# Editing an antibody Fv against a Stappia HdeA/HdeB family protein

The starting design was an antibody Fv set against a largely helical surface of an HdeA/HdeB family protein from Stappia. All structures and binding outcomes here were computed, and none was measured.

Target: MICRTMIAAATGLVLSASSLLAMPDASTMKRLETVAFYIGAIDHCRIDVETDRLEAYFLKYDALEPVTWGAVERAMSQGAFIRHQPGSSHCGLVERIMRAEGIID

Starting design: VH: EVQLVESGAEVKKPGSSVKVSCKASGGTFNSYTLSWVRQAPGQGLEWMGRIIVIINITRYAQKFQGRVTITADESTSTAYMELSSLRSEDTAVYYCARHSQGIMPWYPAYWGQGTTVTVSS VL: QSALTQPASVSGSLGQSVTISCTGTSSDIGGKRYISWYQQHPGKAPNLMIYDSNRSSGVSNRFSGSKSGNTASLTISGLQAEDEADYYCSSGLFLSPEVFGGGTKLTVL

Backbone model:
């Protein structure tokens, strides 16, 4: 959509209405990318996440749509890159965010 | 291209366990999603479970819940499937399969050659 | 657990077209789950042919997939001898369990 992308704005060609409708708005995308970054840390922070709750979270925000998922996957990879220790302030933040988003209790 | 190489054939007794390996090459292993699918002689494909390596999240088919464990070792780019309490009905070819990535991530796309596991008394 | 229903066998003559059906519940096919089709020759691993309505890389345009209601369909046109194989549909959603159909043996006459 936007381009390089995204083009959106750039031409007299009509972007497919279904492509535009499939994209979440900008604030939802920012939320998903931010949360996904912290989801990338759950393994090295040793945070137990139930698969059903993670699935429900992604479905709630339509994160499984192809273009949206690409951004989510990249954010998780970025969050997994620097491995923080369990008990660190970073892993404490990850846990608080997972709880605030309803991914864990 | 992604290549998946599975461990060799196994013959097991009922009640024992088997652990099949699946070594990946040609990509970034920790970004992979991998499924295990089995096929009994003359039968169809049966999905057993899946691991999302980067976040170490697994999902198992209910039929195998409690008997199957799927793991991954990033340092060797190898996934493992362990099936315990084997019965003769577990005789099958066991495939590992890597899901596609990026825009179209939802299906097993690249398959290993299969590992034959025979369970006999 | 819901299974995807496929005919046990279908047949067609060289050069003709065949359609293989895959029927499930609305939760298996009618929702936002992605439908895939696999070809398997004897003694070989399955090969991905169709994901949703798209052909996998290198797959002939003789293969096409579609979905309507609770039924997905694989259509093979211009049948060739090498199309004789087993065909499986599957239904997947990222974190949910995958479901495979029972398989369809295609015989080319």
């Amino acid at each position: 959509m936007i381009c390089r992308t995204m083009i959106a704005a750039a031409t007299g060609l009509v972007l497919s209405a279904s492509s535009l409708l499939a994209m979440p708005d900008a604030s939802t995308m920012k939320r998903l990318e931010t949360v996904a970054f912290y989801i990338g840390a759950i393994d090295h922070c040793r945070i137990d996440v139930e698969t059903d709750r993670l699935e429900a979270y992604f479905l709630k925000y339509d994160a499984l749509e192809p273009v949206t998922w690409g951004a989510v996957e990249r954010a998780m990879s970025q969050g997994a890159f620097i491995r923080h220790q369990p008990g660190s302030s970073h892993c404490g933040l990850v846990e608080r965010i997972m709880r605030a988003e309803g991914i864990i209790d | 291209e992604v290549q998946l190489v599975e461990s060799g054939a196994e013959v097991k007794k009922p009640g024992s366990s088997v652990k099949v390996s699946c070594k990946a090459s040609g990509g970034t292993f920790n970004s992979y999603t991998l499924s295990w699918v089995r096929q009994a002689p003359g039968q169809g494909l049966e999905w057993m479970g899946r691991i999302i390596v980067i976040i170490n999240i697994t999902r198992y088919a209910q039929k195998f819940q409690g008997r199957v464990t799927i793991t991954a070792d990033e340092s060797t780019s190898t996934a493992y499937m362990e099936l315990s309490s084997l019965r003769s009905e577990d005789t099958a070819v066991y495939y590992c399969a890597r899901h596609s990535q990026g825009i179209m991530p939802w299906y097993p796309a690249y398959w290993g050659q299969g590992t034959t596991v025979t369970v006999s008394s | 657990q819901s299974a995807l229903t496929q005919p046990a066998s279908v047949s067609g003559s060289l050069g003709q077209s065949v359609t293989i059906s895959c029927t499930g519940t609305s939760s298996d096919i009618g929702g936002k789950r992605y439908i895939s089709w696999y070809q398997q020759h004897p003694g070989k691993a399955p090969n991905l042919m169709i994901y949703d309505s798209n052909r996998s890389s290198g797959v002939s345009n003789r293969f096409s997939g579609s979905k309507s209601g609770n039924t997905a369909s694989l259509t093979i046109s211009g049948l060739q001898a090498e199309d004789e194989a087993d065909y499986y549909c599957s239904s997947g959603l990222f974190l949910s369990p995958e479901v495979f159909g029972g398989g369809t043996k295609l015989t080319v006459l």

Heavy- and light-chain residues carry the prefixes H: and L:, and target residues have none. Numbering is sequential along each chain rather than by an antibody scheme.

CDR-H2 rested on target Ile39, Gly40, Ile42 and Asp43, while CDR-H3 covered Pro66 and Trp69. CDR-L3 lay against Leu54, Phe58, Leu64 and Trp69 and hydrogen-bonded to Glu55. CDR-L1 reached the acidic Glu65.

## 1. L:Lys32→Arg

L:Lys32, in CDR-L1, formed a salt bridge with Glu65. Arginine at this position versus the starting design was a predicted tie.

The arginine only grazed Asp62 and Glu65, and H:Trp106 left Leu64, suggesting that the original salt bridge contributed little. The starting design remained the current lead.

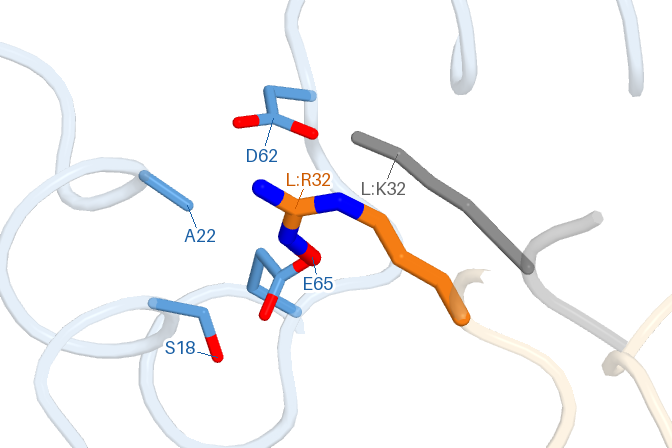
L:Lys32→Arg near Asp62 and Glu65, with the old side chain gray, the new one orange and target residues blue. Dashes in these pictures mark polar contacts in a single prediction; some don't hold up in repeat predictions, and the text doesn't count them.

## 2. H:Ser31→Arg

H:Ser31, in CDR-H1, scarcely reached Glu73. Versus the current lead, the arginine variant was predicted to bind better, and it was carried forward.

H:Arg31 made a salt bridge with Glu73 and a hydrogen bond to Ser77. A side chain larger than serine probably engaged this helix more readily, although charge need not have been the cause.

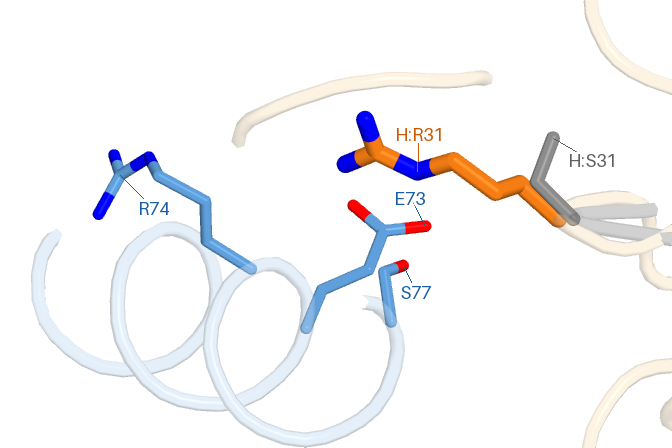
H:Ser31→Arg beside Glu73, Arg74 and Ser77.

## 3. L:Tyr34→Arg

L:Tyr34, in CDR-L1, hydrogen-bonded to the backbone of Leu64. On this prediction, arginine would make binding stronger, and the edit was kept.

Arginine preserved that bond and added a salt bridge with Glu65, plausibly suiting a loop that offered both backbone and a carboxylate. Nearby, L:Lys32 settled against Leu59, L:Leu93 met Glu55, and the L:Phe94 backbone hydrogen-bonded to Glu55, although H:Ile57 left Thr51.

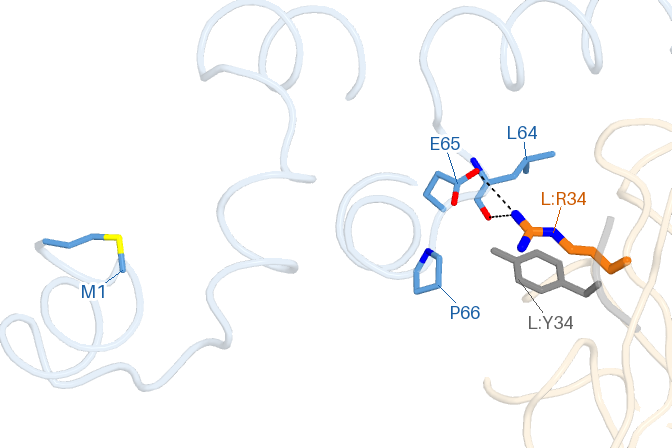
L:Tyr34→Arg beside Leu64, Glu65 and Pro66.

## 4. L:Leu93→Ile

L:Leu93, in CDR-L3, nestled among Glu55, Leu59 and Leu64. With isoleucine, predicted binding went down, so leucine stayed.

Isoleucine retained only Leu64. The L:Lys32 contact with Leu59 and the L:Phe94 backbone bond to Glu55 also disappeared. Because the two residues are isomers, shape was the likely problem.

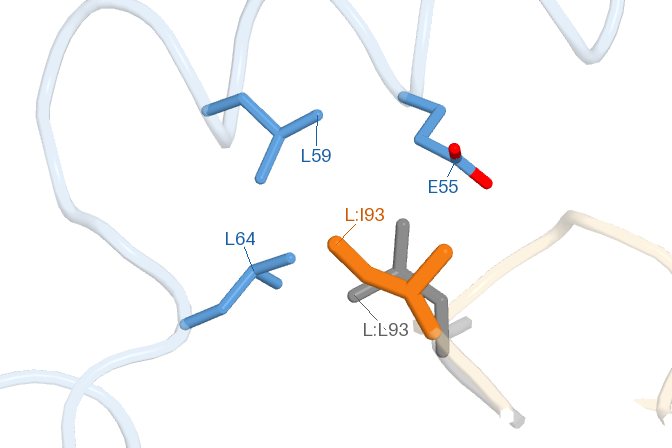
L:Leu93→Ile with Glu55, Leu59 and Leu64.

## 5. L:Leu93→Asn

The same leucine, touching Glu55, Leu59 and Leu64, was next replaced by asparagine. The predicted advantage went to the current lead, by a large margin.

Asparagine kept only Leu64 and lost the same neighboring contacts as isoleucine, plus the L:Arg34 bond to the Leu64 backbone. New CDR-H2 contacts with Thr51 and Met76 did not compensate. A polar amide probably suited the space between two target leucines poorly.

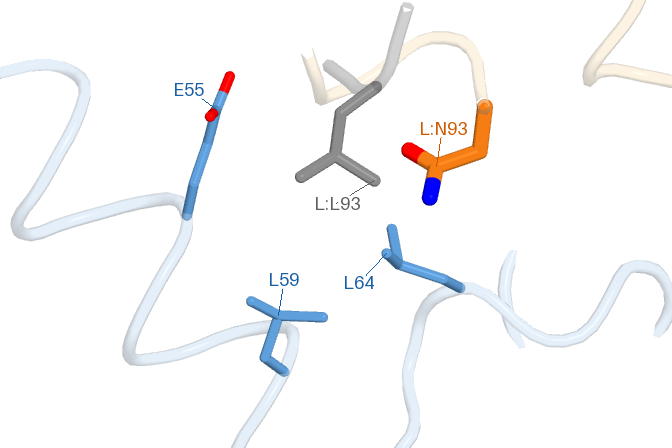
L:Leu93→Asn with Glu55, Leu59 and Leu64.

## 6. H:Asn30→Leu and H:Ile55→Tyr

H:Asn30, in CDR-H1, had no consistent partner, while H:Ile55, in CDR-H2, rested on Ile39 and Gly40. Versus the current lead, the double variant was predicted to bind worse and was dropped.

H:Leu30 reached Arg83. H:Tyr55 kept the old contacts, pressed against Met76 and hydrogen-bonded to its backbone. However, H:Asn56 lost Asp43, and H:Ile54 exchanged Ser77 for Arg83. The bulky ring may have displaced CDR-H2, but neither edit was tested alone.

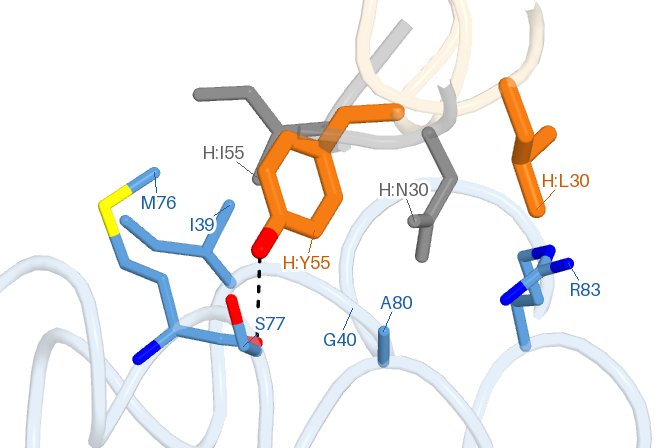
H:Asn30→Leu and H:Ile55→Tyr with Ile39, Gly40, Met76 and Arg83.

## 7. L:Leu93→Met

Methionine replaced L:Leu93 at its site among Glu55, Leu59 and Leu64. On this prediction, the edit would make binding weaker, so it was discarded.

Methionine held Glu55 and Leu59 but not Leu64, and L:Arg34 lost its bond to the Leu64 backbone. Like isoleucine and asparagine, it cost the L:Lys32 contact with Leu59 and the L:Phe94 bond to Glu55. Leucine's shape apparently helped seat its neighbors.

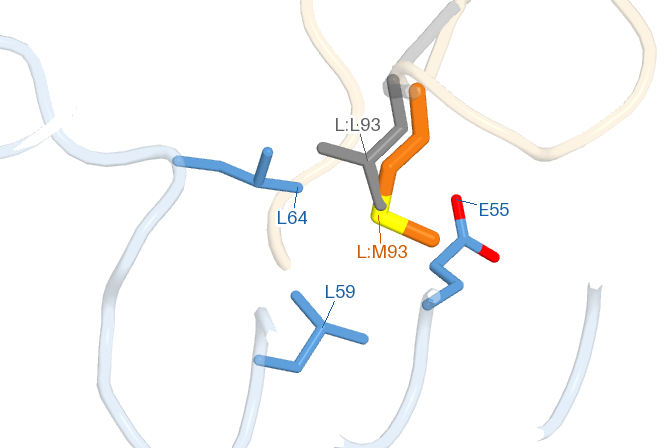
L:Leu93→Met with Glu55, Leu59 and Leu64, the old binder superimposed on the new pose.

## 8. H:Ile103→Val

H:Ile103, in CDR-H3, only brushed Trp69. With valine, predicted binding stayed about level, and the current lead stood.

Valine lay against Pro66. The missing carbon probably mattered little at so lightly engaged a position.

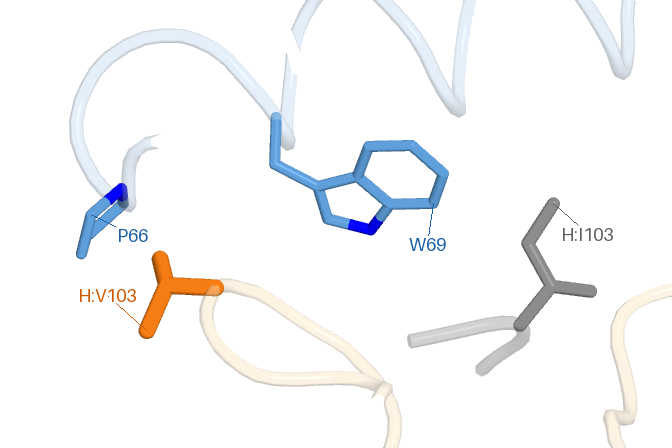
H:Ile103→Val near Pro66 and Trp69, the old binder superimposed on the new pose.

## 9. H:Asn56→His

H:Asn56, in CDR-H2, lay against Asp43 and hydrogen-bonded to it. Histidine versus the current lead was a computed tie, so asparagine stayed.

Histidine kept the contact without the bond, while H:Ile54 shifted from Ser77 to Glu73. The hydrogen bond thus appeared dispensable.

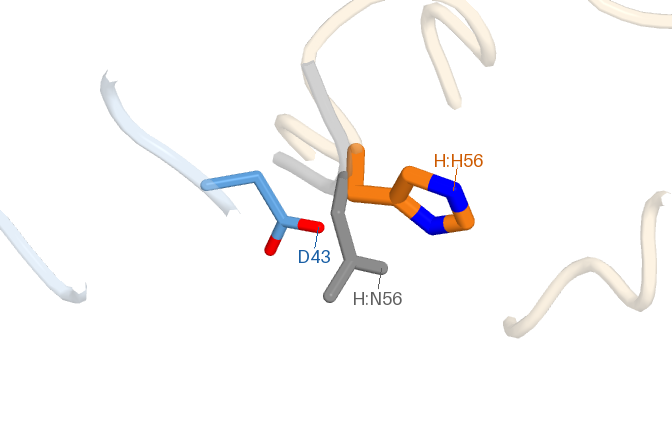
H:Asn56→His beside Asp43.

## 10. H:Arg31→Leu

H:Arg31 formed a salt bridge with Glu73. Versus the current lead, the leucine variant was predicted to bind about equally well and was not adopted.

Leucine merely skimmed Glu73 and Ser77, so the salt bridge seemed unnecessary. The contacts did not explain how leucine kept pace.

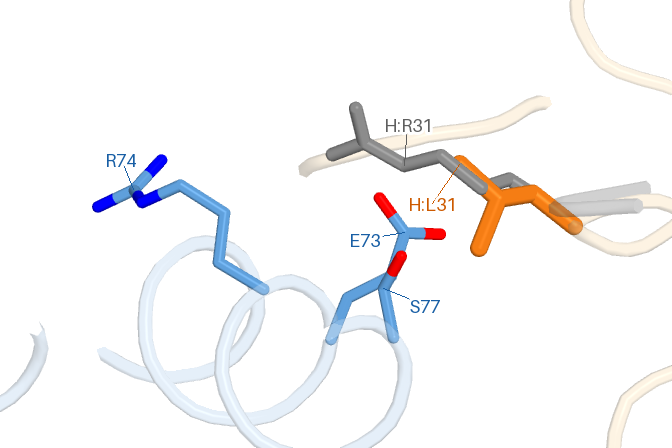
H:Arg31→Leu beside Glu73, Arg74 and Ser77.

## 11. H:His99→Ser and H:Ile103→Thr

In CDR-H3, H:His99 made no lasting target contact and H:Ile103 grazed Trp69. On this prediction, the pair of edits would make binding stronger, and both were carried forward.

H:Ser99 still had no regular partner, and H:Thr103 only brushed Pro66 and Trp69. Elsewhere, the H:Gly102 backbone bonded to Glu73, H:Arg31 met Arg74 and H:Ile57 regained Thr51. H:Arg59 lost its salt bridge with Asp52, and H:Trp106 and L:Arg34 lost interactions with Leu64. The smaller residues may have let the loop resettle, but neither could be credited separately.

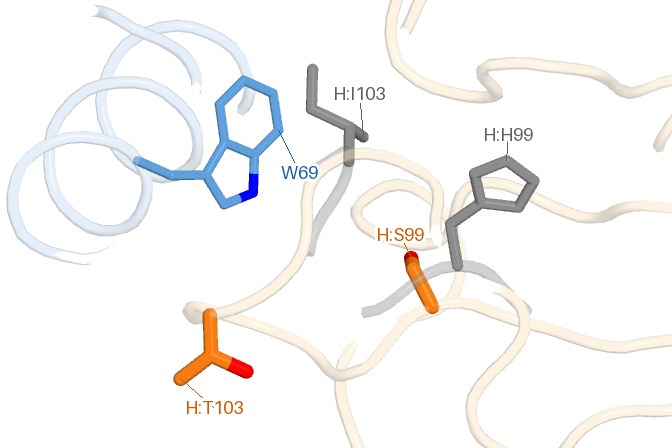
H:His99→Ser and H:Ile103→Thr with Trp69, the old binder superimposed on the new pose.

## 12. L:Phe94→Leu

L:Phe94, in CDR-L3, sat against Phe58, Leu64 and Trp69, its backbone bonded to Glu55. With leucine, predicted binding hardly moved, and phenylalanine was retained.

Leucine reproduced all these contacts, while H:Trp106 regained Leu64 and H:Ile57 left Thr51. The patch seemed to accept hydrophobic bulk with or without a ring.

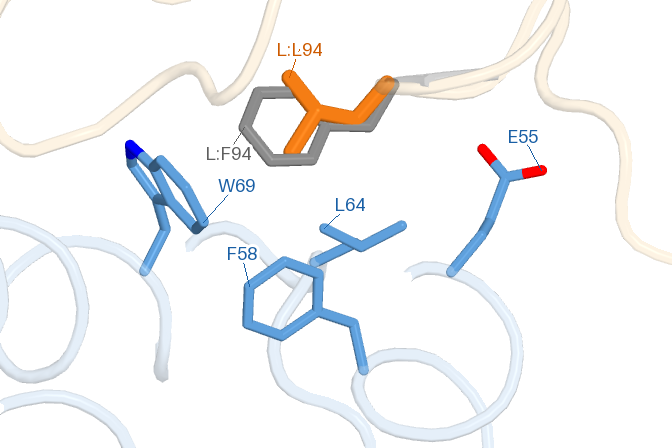
L:Phe94→Leu among Glu55, Phe58, Leu64 and Trp69.

## 13. H:Thr103→Arg

H:Thr103 lightly touched Pro66 and Trp69. Between arginine and the current lead, the prediction favored neither, so threonine stayed.

Arginine made the same faint contacts and no salt bridge, consistent with a tolerant position at the edge of the interface.

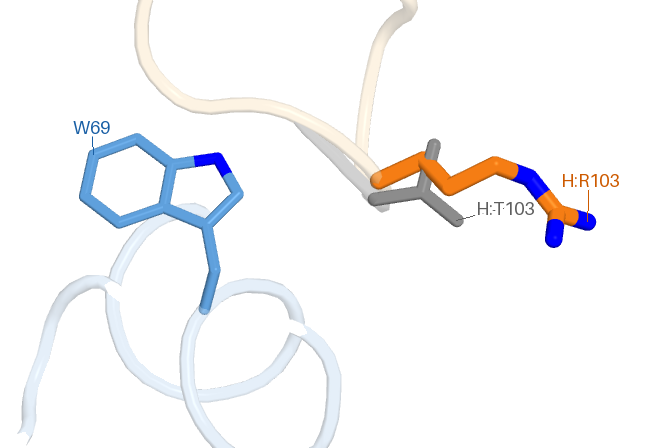
H:Thr103→Arg near Trp69.

## 14. H:Arg31→Asn

H:Arg31 now lay along Glu73, Arg74 and Ser77, with a salt bridge to the first and a hydrogen bond to the last. Versus the current lead, asparagine was expected to bind about as well, and arginine remained.

Asparagine touched Glu73 and kept the Ser77 bond. As with leucine, a neutral residue larger than serine apparently sufficed.

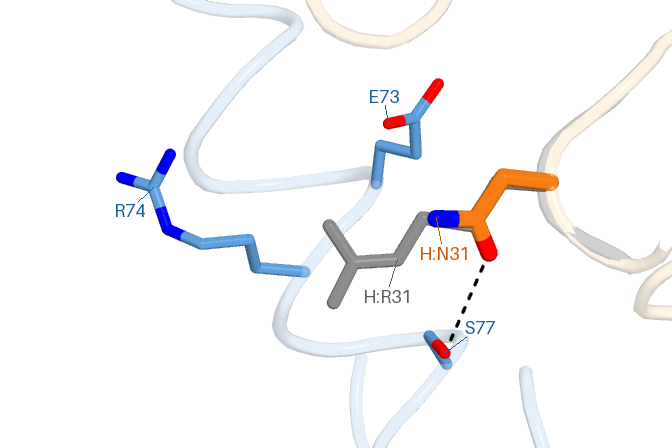
H:Arg31→Asn beside Glu73, Arg74 and Ser77.

## 15. H:Gln101→Ser and H:Met104→Pro

In CDR-H3, H:Gln101 grazed Glu73 and the H:Met104 backbone hydrogen-bonded to Trp69. With both edits, predicted binding went down, and the pair was dropped.

H:Ser101 bonded to Glu73, and H:Pro104 rested on Pro66 without the Trp69 bond. Despite added packing elsewhere, H:Pro105 left Leu64. A second consecutive proline may have constrained the loop unfavorably, although the two edits were not separated.

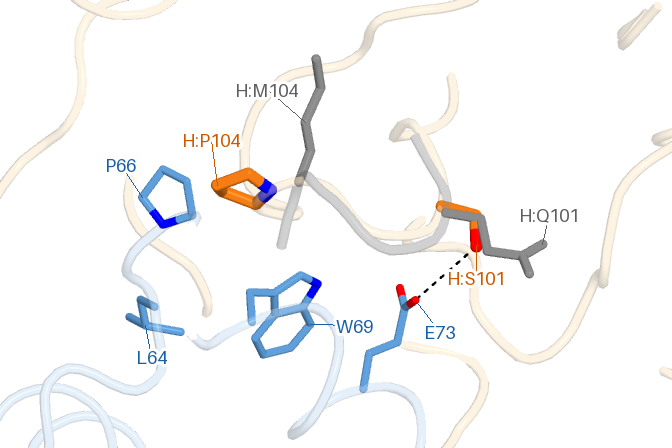
H:Gln101→Ser and H:Met104→Pro with Leu64, Pro66, Trp69 and Glu73.

## What the predictions favored

The best design came from trial 11 and combined H:Ser31→Arg, L:Tyr34→Arg, H:His99→Ser and H:Ile103→Thr. Its interface was modelled with confidence, and it was predicted to bind far better than the start.

Final design: VH: EVQLVESGAEVKKPGSSVKVSCKASGGTFNRYTLSWVRQAPGQGLEWMGRIIVIINITRYAQKFQGRVTITADESTSTAYMELSSLRSEDTAVYYCARSSQGTMPWYPAYWGQGTTVTVSS VL: QSALTQPASVSGSLGQSVTISCTGTSSDIGGKRRISWYQQHPGKAPNLMIYDSNRSSGVSNRFSGSKSGNTASLTISGLQAEDEADYYCSSGLFLSPEVFGGGTKLTVL

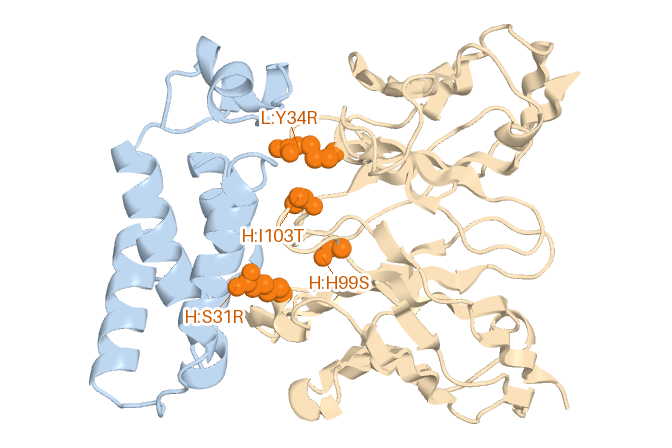
The final complex, with the target pale blue, the binder pale orange and side chains that differ from the start as orange spheres.

The predictions favored a hydrophobic CDR-L3 over target Phe58, Leu59, Leu64 and Trp69, with backbone hydrogen bonds to Glu55. L:93 preferred leucine to every alternative tried, whereas L:94 accepted phenylalanine or leucine. Beside this patch, arginine at L:34 was favored opposite Glu65. At H:31, facing Glu73 and Ser77, arginine surpassed serine, and leucine and asparagine each matched arginine.

In CDR-H3, the favored arrangement paired H:Ser99 with H:Thr103 and kept backbone bonds to Glu73 and Trp69, although H:103 tolerated varied side chains. In CDR-H2, H:Ile55 covered Ile39 and Ile42, and H:56 accepted asparagine or histidine against Asp43. The predictions argued against combining H:Leu30 with H:Tyr55, against combining H:Ser101 with H:Pro104, and most strongly against polar asparagine at L:93.